The target is a transcriptional regulator from Segeticoccus rhizosphaerae.

Target sequence: MSAATEGLDSLIHAPARLRIMVTLAGIGADNTLSFARLQQLLDLTAGNRITHLRKLDEGGYVEMAKSRRRGSTETSVHITSAGQAAFDRYRHTLTELLGEA

Starting binder sequence: SNSSSARAKTLVAQFLQLFESETPEDVLEIIEDILIIKALDINSPEEEDRYNFLKDVADRFKTAVDAGDPAAARQVLEDAAAEAESQ

A model of the two together, with the target as the first chain:
Amino acid sequence: MSAATEGLDSLIHAPARLRIMVTLAGIGADNTLSFARLQQLLDLTAGNRITHLRKLDEGGYVEMAKSRRRGSTETSVHITSAGQAAFDRYRHTLTELLGEA
Amino acid sequence: SNSSSARAKTLVAQFLQLFESETPEDVLEIIEDILIIKALDINSPEEEDRYNFLKDVADRFKTAVDAGDPAAARQVLEDAAAEAESQ
């Protein structure tokens, strides 16, 4: 961890998790995406997709919910109020590092 | 040129300013974070052109940083500033 990135939220400062947060913050806390749609949008076909979502859920930044539809179970995800606030702080921190107030 | 070129020029200038106080590796991490944010927010051809330009700059910058050559890394950003102006 470098000095310049010490102020960046380590839960968000990982490429996969940042991409998830940008996407979910962009659609807002009142909207959800299915795992399938999120994976399609972010091209997260390999690696630890579920681990990243689990870490964000454990940190309180996203919530995952299951629903049943036509005999199948679908998992969806949305950003929480805490997650939105954390992402807003993350962007603000990046702006400060670039020399903006 | 138009607002797209001006915004790219502003970002490259900010990267150069950051380079004055941070390690090249830290600057690279920040550039990559910014590109991730911008990639998911492209809504116009102008934004796409700016993203592609910044992606190319980041790739060149990464190459110099990975080679352990901070003078080359700085030169990448200086060249990018000139390129953004000529677009």

Every structure and every effect on binding described here comes from computation, not from experiment.

## Variant 1: position 34

Q: How does Ile34→Phe, in the binder's second helix, affect the predicted favourability of binding?

A: It goes up. The starting binder has no reliable pose, whereas this variant docks with Phe34 against target Leu98 and Glu100. The larger aromatic side chain probably offers more nonpolar surface to the target's C-terminal end. This variant becomes the template, the design on which further replacements are made.

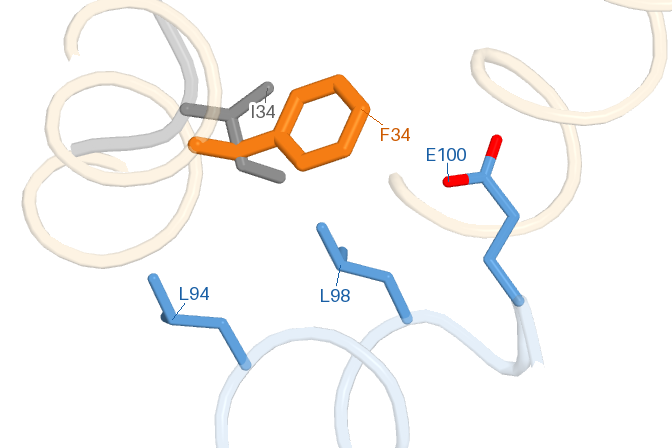
Ile34→Phe near target Leu94, Leu98 and Glu100, with the old side chain gray, the new one orange and target residues blue. In every panel, a dashed line is a polar contact in that particular model; some don't hold up in repeat predictions, and the text doesn't count them.

## Variant 2: position 37

Q: Should the Ile37→Pro variant bind worse than the template?

A: Yes, it is predicted to bind far worse. In the template, binder Ile37 lies against target Leu18, Phe87 and Arg91; with proline, no convincing complex forms. Proline lacks the backbone NH needed within a helix, so it may distort the second helix as well as remove packing. Ile37 stays.

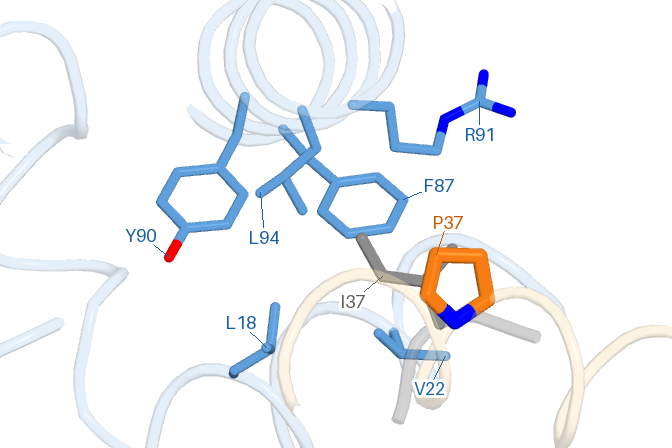
Ile37→Pro laid onto the template's pose, near target Leu18, Phe87, Tyr90 and Arg91.

## Variant 3: positions 11, 29 and 33

Q: Is Leu11→Lys/Glu29→Gln/Asp33→Thr a favourable change?

A: No, it is predicted to be unfavourable. In the template, binder Leu11 touches target Glu100, binder Glu29 hydrogen-bonds to target His13, and binder Asp33 bonds to both His13 and Tyr90. The variant's placement is uncertain. Disturbing the bonds around His13 is a plausible cause, but no single replacement can be blamed, and none is kept.

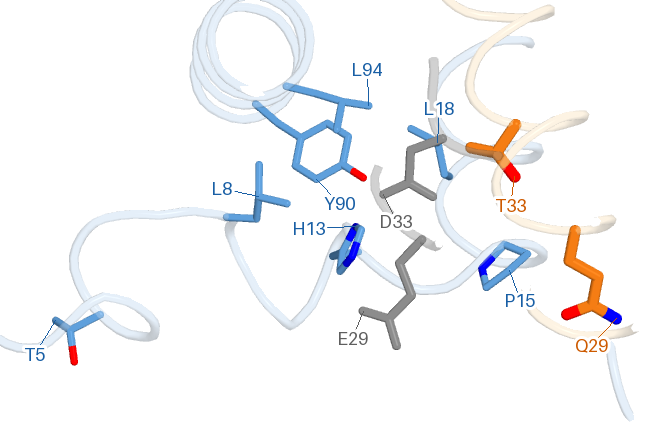
Asp33→Thr and Glu29→Gln near target His13, Pro15, Leu18 and Tyr90.

## Variant 4: position 18

Q: What does Leu18→Tyr, in the binder's first helix, do to the expected favourability of binding?

A: It lowers it. Binder Leu18 only grazes target Leu97 and Leu98, yet tyrosine leaves the complex without a dependable pose. So light a contact does not explain the loss, although the bulky ring may be hard to accommodate. The template is unchanged.

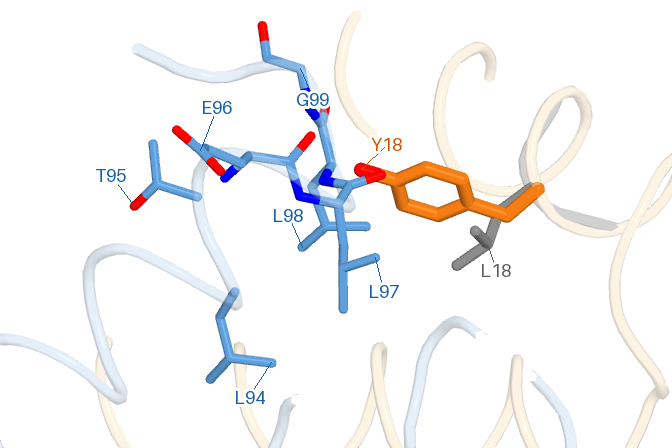
Leu18→Tyr laid onto the template's pose, near target Leu94, Leu97 and Leu98.

## Variant 5: position 4

Q: Would the Ser4→Met variant be expected to bind worse than the template?

A: No, about the same. Neither side chain, near the start of the binder's first helix, makes lasting contact with the target, so the added hydrophobic surface apparently has no partner. Elsewhere, binder Ile37 loses contact with target Phe87 at no evident cost. Ser4 stays.

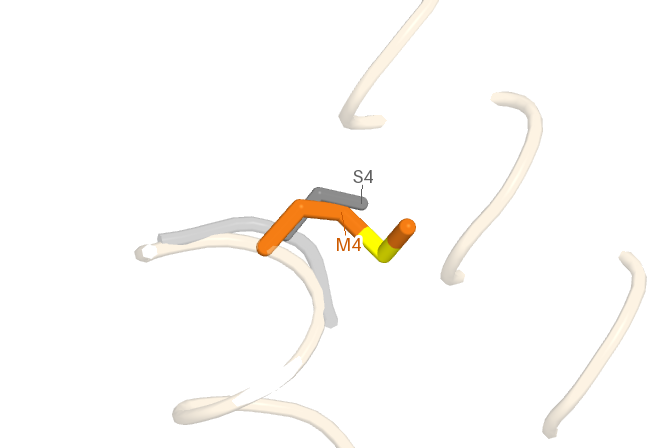
Ser4→Met, with no target residue close enough to be drawn.

## Variant 6: position 14

Q: Does Gln14→Leu count as a favourable change?

A: No, the prediction is strongly unfavourable. Binder Gln14, in the first helix, rests against target Leu98. Leucine might seem a natural partner for another leucine, but the variant has no well-defined pose. The contacts leave this unexplained; perhaps the site suits an unbranched side chain with a polar tip. Gln14 stays.

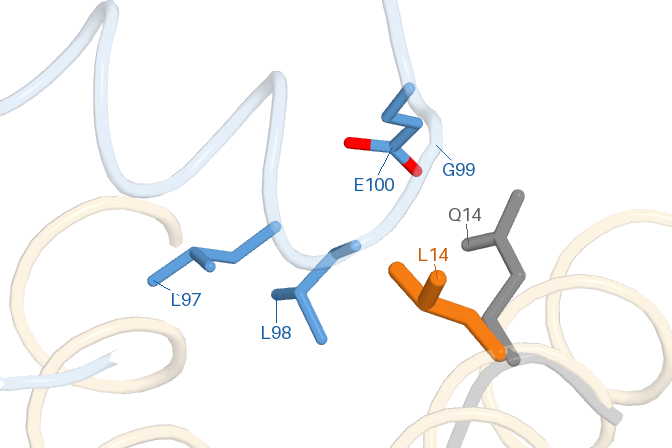
Gln14→Leu laid onto the template's pose, near target Leu97, Leu98, Gly99 and Glu100.

## Variant 7: position 33

Q: How does the computed favourability of binding respond to Asp33→Asn?

A: It rises sharply. Binder Asp33 hydrogen-bonds to target His13 and Tyr90 and lies against target Leu18 and Leu94. Asn33 no longer packs against Leu94, but keeps both bonds and adds one to the backbone of His13. Its amide can donate a hydrogen bond, which a charged carboxylate cannot, and a neutral group is probably easier to bury beside leucine. Binder Glu22 also gains a bond to the backbone of target Ala4. This is the new template.

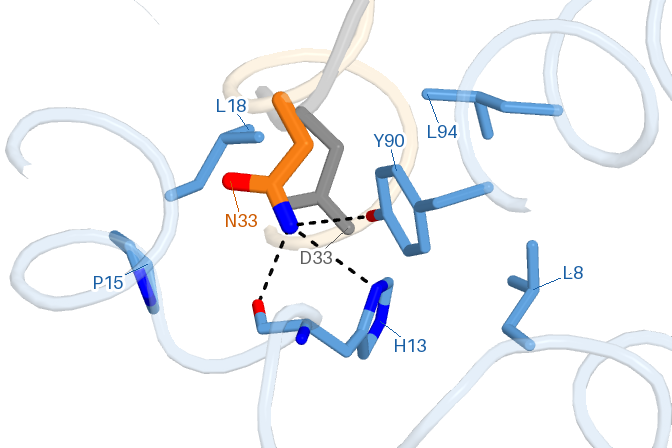
Asp33→Asn near target His13, Leu18, Tyr90 and Leu94.

## Variant 8: positions 26, 36 and 38

Q: Should the Asp26→Asn/Ile36→Leu/Lys38→Ile variant bind worse than the template?

A: No, its predicted binding is much the same. Along the binder's second helix, Asn26 brushes target Ser2 as aspartate did, and Leu36 meets target Leu18 and Arg19 as isoleucine did. Ile38 gives up lysine's faint contact with target Glu100. Some packing shifts nearby, with binder Ile37 trading target Leu18 for Phe87, but the changes appear to be mild or to cancel. None is adopted.

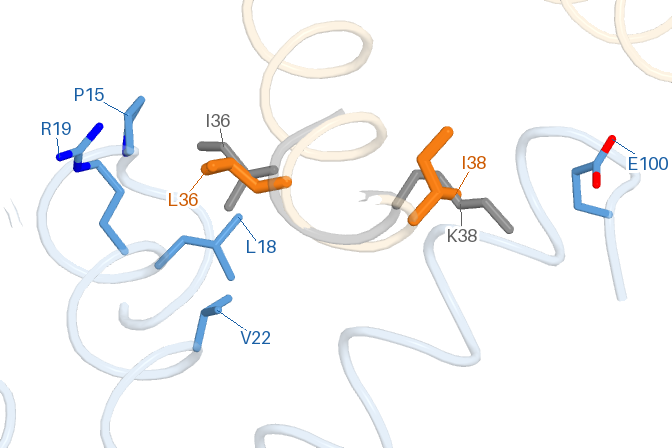
Ile36→Leu and Lys38→Ile near target Leu18, Arg19, Val22 and Glu100.

## Variant 9: position 14

Q: Could Gln14→Glu be called a favourable change?

A: It is predicted to be neutral. Glutamate has nearly the shape of glutamine and lies against target Leu98 just as glutamine does. The contact probably uses the side chain's carbon stem, leaving the charge of little consequence. The template keeps Gln14.

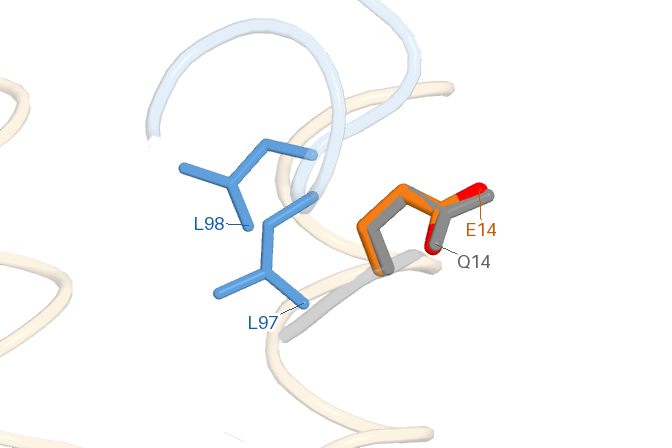
Gln14→Glu near target Leu97 and Leu98.

## Variant 10: positions 14, 18 and 22

Q: How is the modelled favourability of binding affected by Gln14→Tyr/Leu18→Met/Glu22→Val?

A: It falls steeply. Binder Tyr14 still meets target Leu98, and Met18 rests on target Leu97, which leucine only skimmed. In the binder's loop, however, Glu22 had hydrogen-bonded to target Ser2 and the backbone of Ala4, while Val22 can only lean against Ser2. Losing those bonds may matter, but the other two replacements could also be responsible. The template stands.

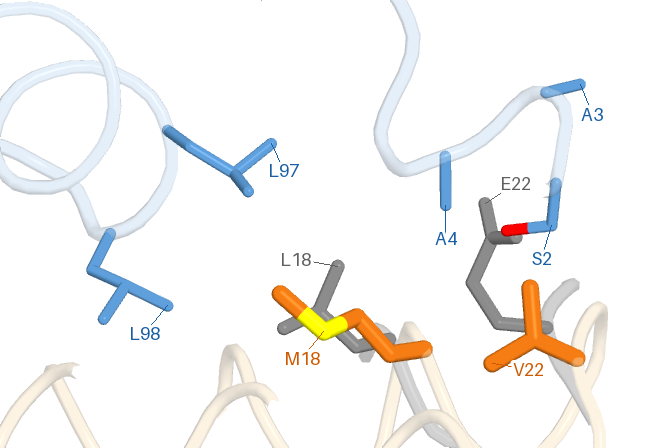
Glu22→Val and Leu18→Met near target Ser2, Ala4, Leu97 and Leu98.

## Variant 11: positions 30, 33 and 36

Q: Is the Ile30→Val/Asn33→Tyr/Ile36→Asp variant expected to bind worse than the template?

A: Yes, much worse. No trustworthy pose remains. Valine shortens binder Ile30, which reached target Thr5, Leu97 and Leu98. Tyrosine puts a large ring where a small amide bonded to target His13 and Tyr90. Aspartate brings charge beside target Leu18, although target Arg19 is also close. Any of these could hurt, and all three are discarded.

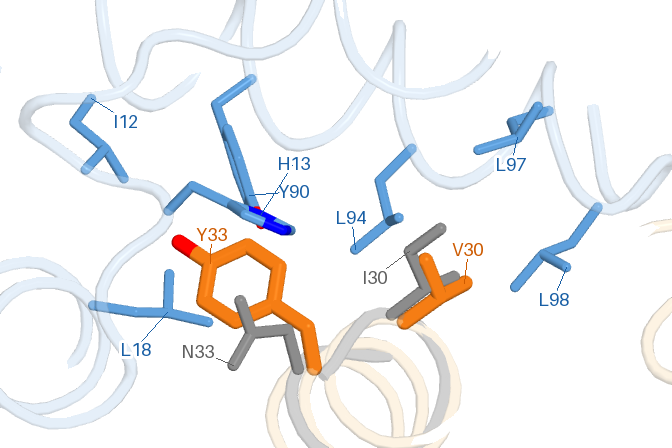
Asn33→Tyr and Ile30→Val laid onto the template's pose, near target His13, Tyr90, Leu97 and Leu98.

## Variant 12: position 37

Q: Would Ile37→Tyr be a favourable change?

A: No, it is computed to be highly unfavourable. Binder Ile37 fits against target Leu18, Tyr90 and Arg91, whereas tyrosine keeps only Arg91. The salt bridge between binder Asp41 and that arginine also disappears. Together with the proline result, this suggests a site that needs a compact hydrophobic residue compatible with a helix. Ile37 is retained.

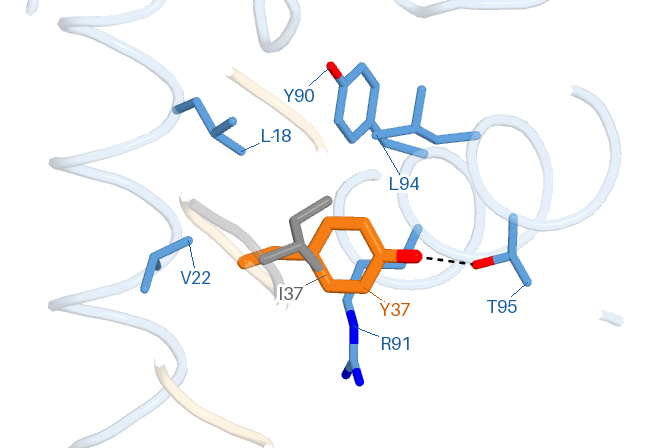
Ile37→Tyr near target Leu18, Val22, Tyr90 and Arg91.

## Variant 13: position 3

Q: What happens to the predicted favourability of binding with Ser3→Pro?

A: It is essentially unaffected. Binder position 3 lies in the N-terminal loop and has no persistent target contact with either residue. Unlike at position 37, proline here has no helix to interrupt, which probably explains the tolerance. Ser3 stays.

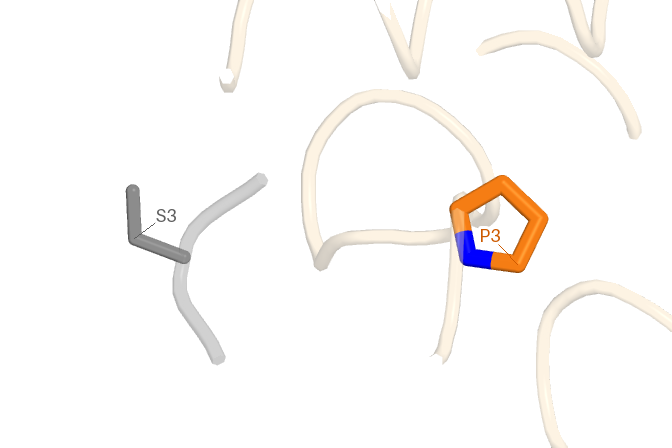
Ser3→Pro, with the template binder laid onto the variant's pose and no target residue near enough to be drawn.

## Variant 14: positions 11, 30 and 36

Q: Should the Leu11→Phe/Ile30→Leu/Ile36→Leu variant bind worse than the template?

A: Yes, the prediction is for weaker binding. Binder position 11 switches from target Glu100 to Leu98, and position 36 keeps its partners. Binder Leu30 holds on to target Thr5 and touches His13, but loses isoleucine's contacts with Leu97 and Leu98. Binder Glu22 also lets go of target Ala4. Despite some new contacts, including two with target Leu94, the fit seems poorer. Side-chain shape may matter even among hydrophobic residues, though the cause is not isolated. The template is unchanged.

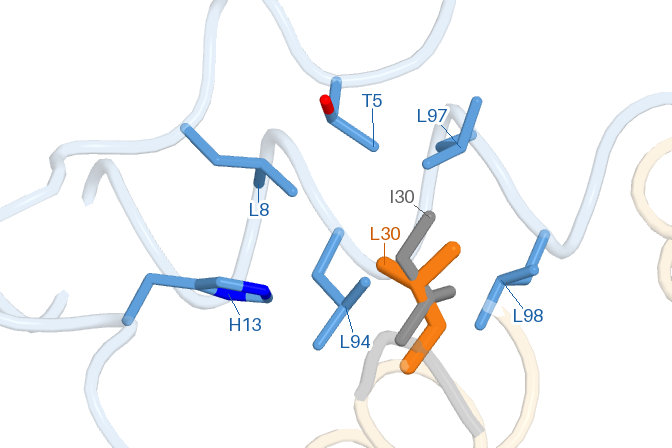
Ile30→Leu near target Thr5, His13, Leu97 and Leu98.

## Variant 15: positions 11, 15 and 29

Q: Is Leu11→Ile/Phe15→Leu/Glu29→Leu favourable for binding?

A: Yes, it is predicted to be favourable. Binder Ile11 adds target Leu98 to the existing Glu100 contact, and Leu15 touches Leu98 as phenylalanine did. Binder Leu29 covers target His13 and Pro15, where the template's glutamate packed without a hydrogen bond, so a nonpolar residue may suit that surface better. Binder Phe34 gains target Leu94 and Thr95, and binder Thr10 gains target Gly99, while contacts with target Ala4 and Thr5 are lost. The three replacements share the credit and together make the new template.

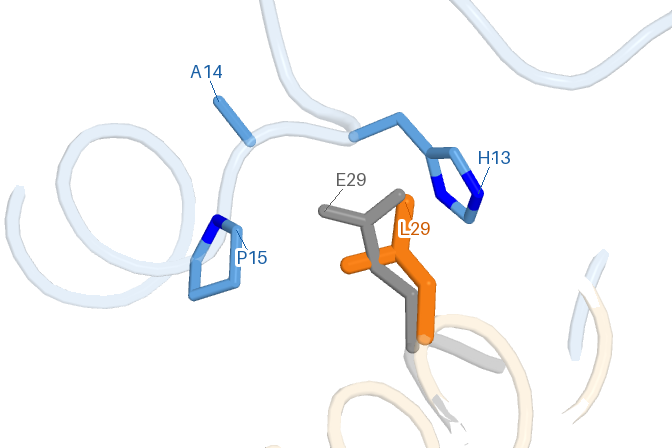
Glu29→Leu near target His13, Ala14 and Pro15.

## Variant 16: positions 11, 29 and 33

Q: How does Ile11→Leu/Leu29→Glu/Asn33→Asp alter the expected favourability of binding?

A: It drops a long way. All three positions return to their starting residues. Binder Leu11 keeps target Leu98 but loses Glu100, and binder Glu29 trades packing for a hydrogen bond to target His13. Binder Asp33 still bonds to target His13 and Tyr90, but no longer to the His13 backbone. Packing against target Thr95, Leu97 and Leu98 thins, and a new salt bridge from binder Arg7 to target Glu100 does not compensate. Variant 7 makes position 33 a likely contributor. The reversals are not kept.

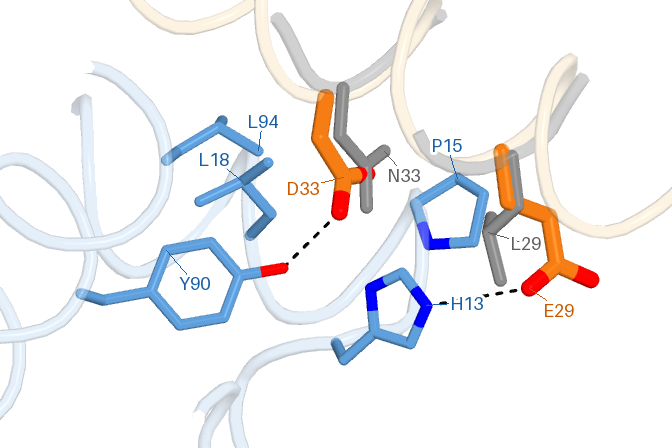
Asn33→Asp and Leu29→Glu near target His13, Pro15, Leu18 and Tyr90.

## Variant 17: position 14

Q: Is the Gln14→Arg variant predicted to bind worse than the template?

A: No, about equally well. Arginine preserves the contact with target Leu98 and adds hydrogen bonds to the backbone of target Glu96 and Leu97. These bring no clear gain, perhaps because they only replace bonds to water. As with glutamate, a flexible stem with a polar end seems sufficient. Gln14 remains.

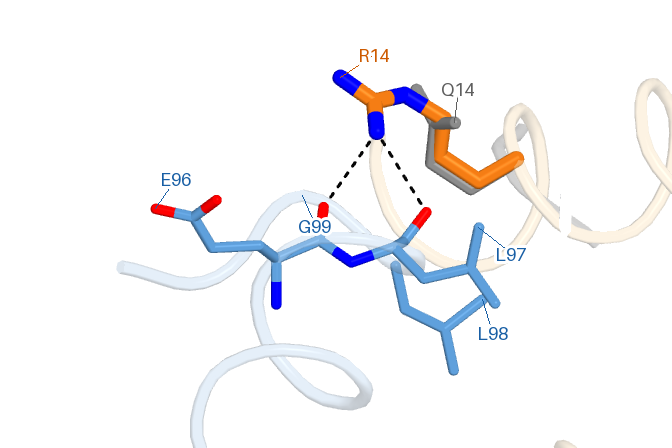
Gln14→Arg near target Glu96, Leu97, Leu98 and Gly99.

## Variant 18: position 25

Q: Is Glu25→Pro a favourable change?

A: It is computed to be neither helpful nor harmful. Binder position 25 makes no consistent target contact before or after. It sits at the start of the second helix, where proline is generally easier to accommodate than mid-helix. The template keeps Glu25.

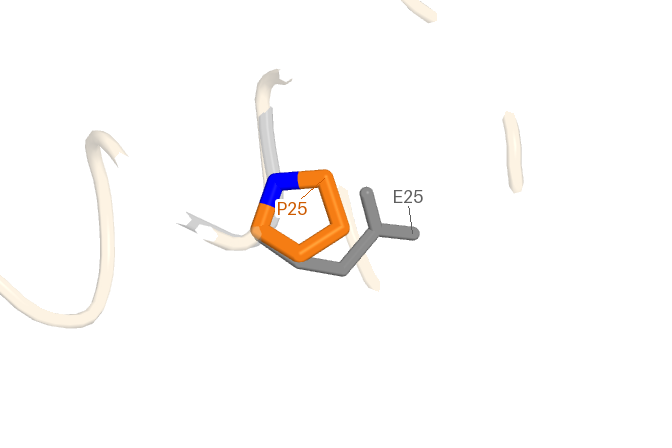
Glu25→Pro, with no target residue close enough to be drawn.

## What the predictions favour

Variant 15 is the best design overall, with a confidently modelled interface and far better predicted binding than the start. It carries Leu11→Ile/Phe15→Leu/Glu29→Leu/Asp33→Asn/Ile34→Phe.

Final binder sequence: SNSSSARAKTIVAQLLQLFESETPEDVLLIIENFLIIKALDINSPEEEDRYNFLKDVADRFKTAVDAGDPAAARQVLEDAAAEAESQ

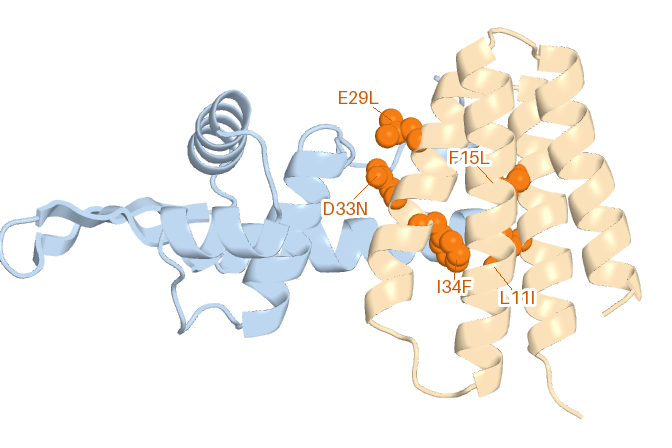
The final complex, with the target pale blue, the binder pale orange and side chains that differ from the start as orange spheres.

The predictions favour a small, neutral amide within a largely hydrophobic face. Binder Asn33 supplies it, bonding to target Tyr90 and to both the side chain and backbone of His13. Beside it, binder Leu29 covers target His13 and Pro15, though its benefit is seen only in combination.

The target's C-terminal stretch, from Leu94 to Glu100, appears to want nonpolar cover from binder Phe34, supported by Ile11, Leu15, Leu18 and Ile30. Around target Leu18, the models favour compact aliphatic residues at binder positions 36 and 37, especially Ile37. At the edges, binder Glu22 bonds to target Ser2, and binder Lys38 and Arg50 form salt bridges with target Glu100, although none of these is tested alone. Binder position 14 accepts glutamine, glutamate or arginine, while positions 3, 4 and 25 show little sensitivity.

The predictions argue against aspartate at binder position 33, proline or tyrosine at 37, tyrosine at 18 and leucine at 14. They favour side chains that fit their site, since extra bulk, hydrophobicity or hydrogen bonds do not reliably help.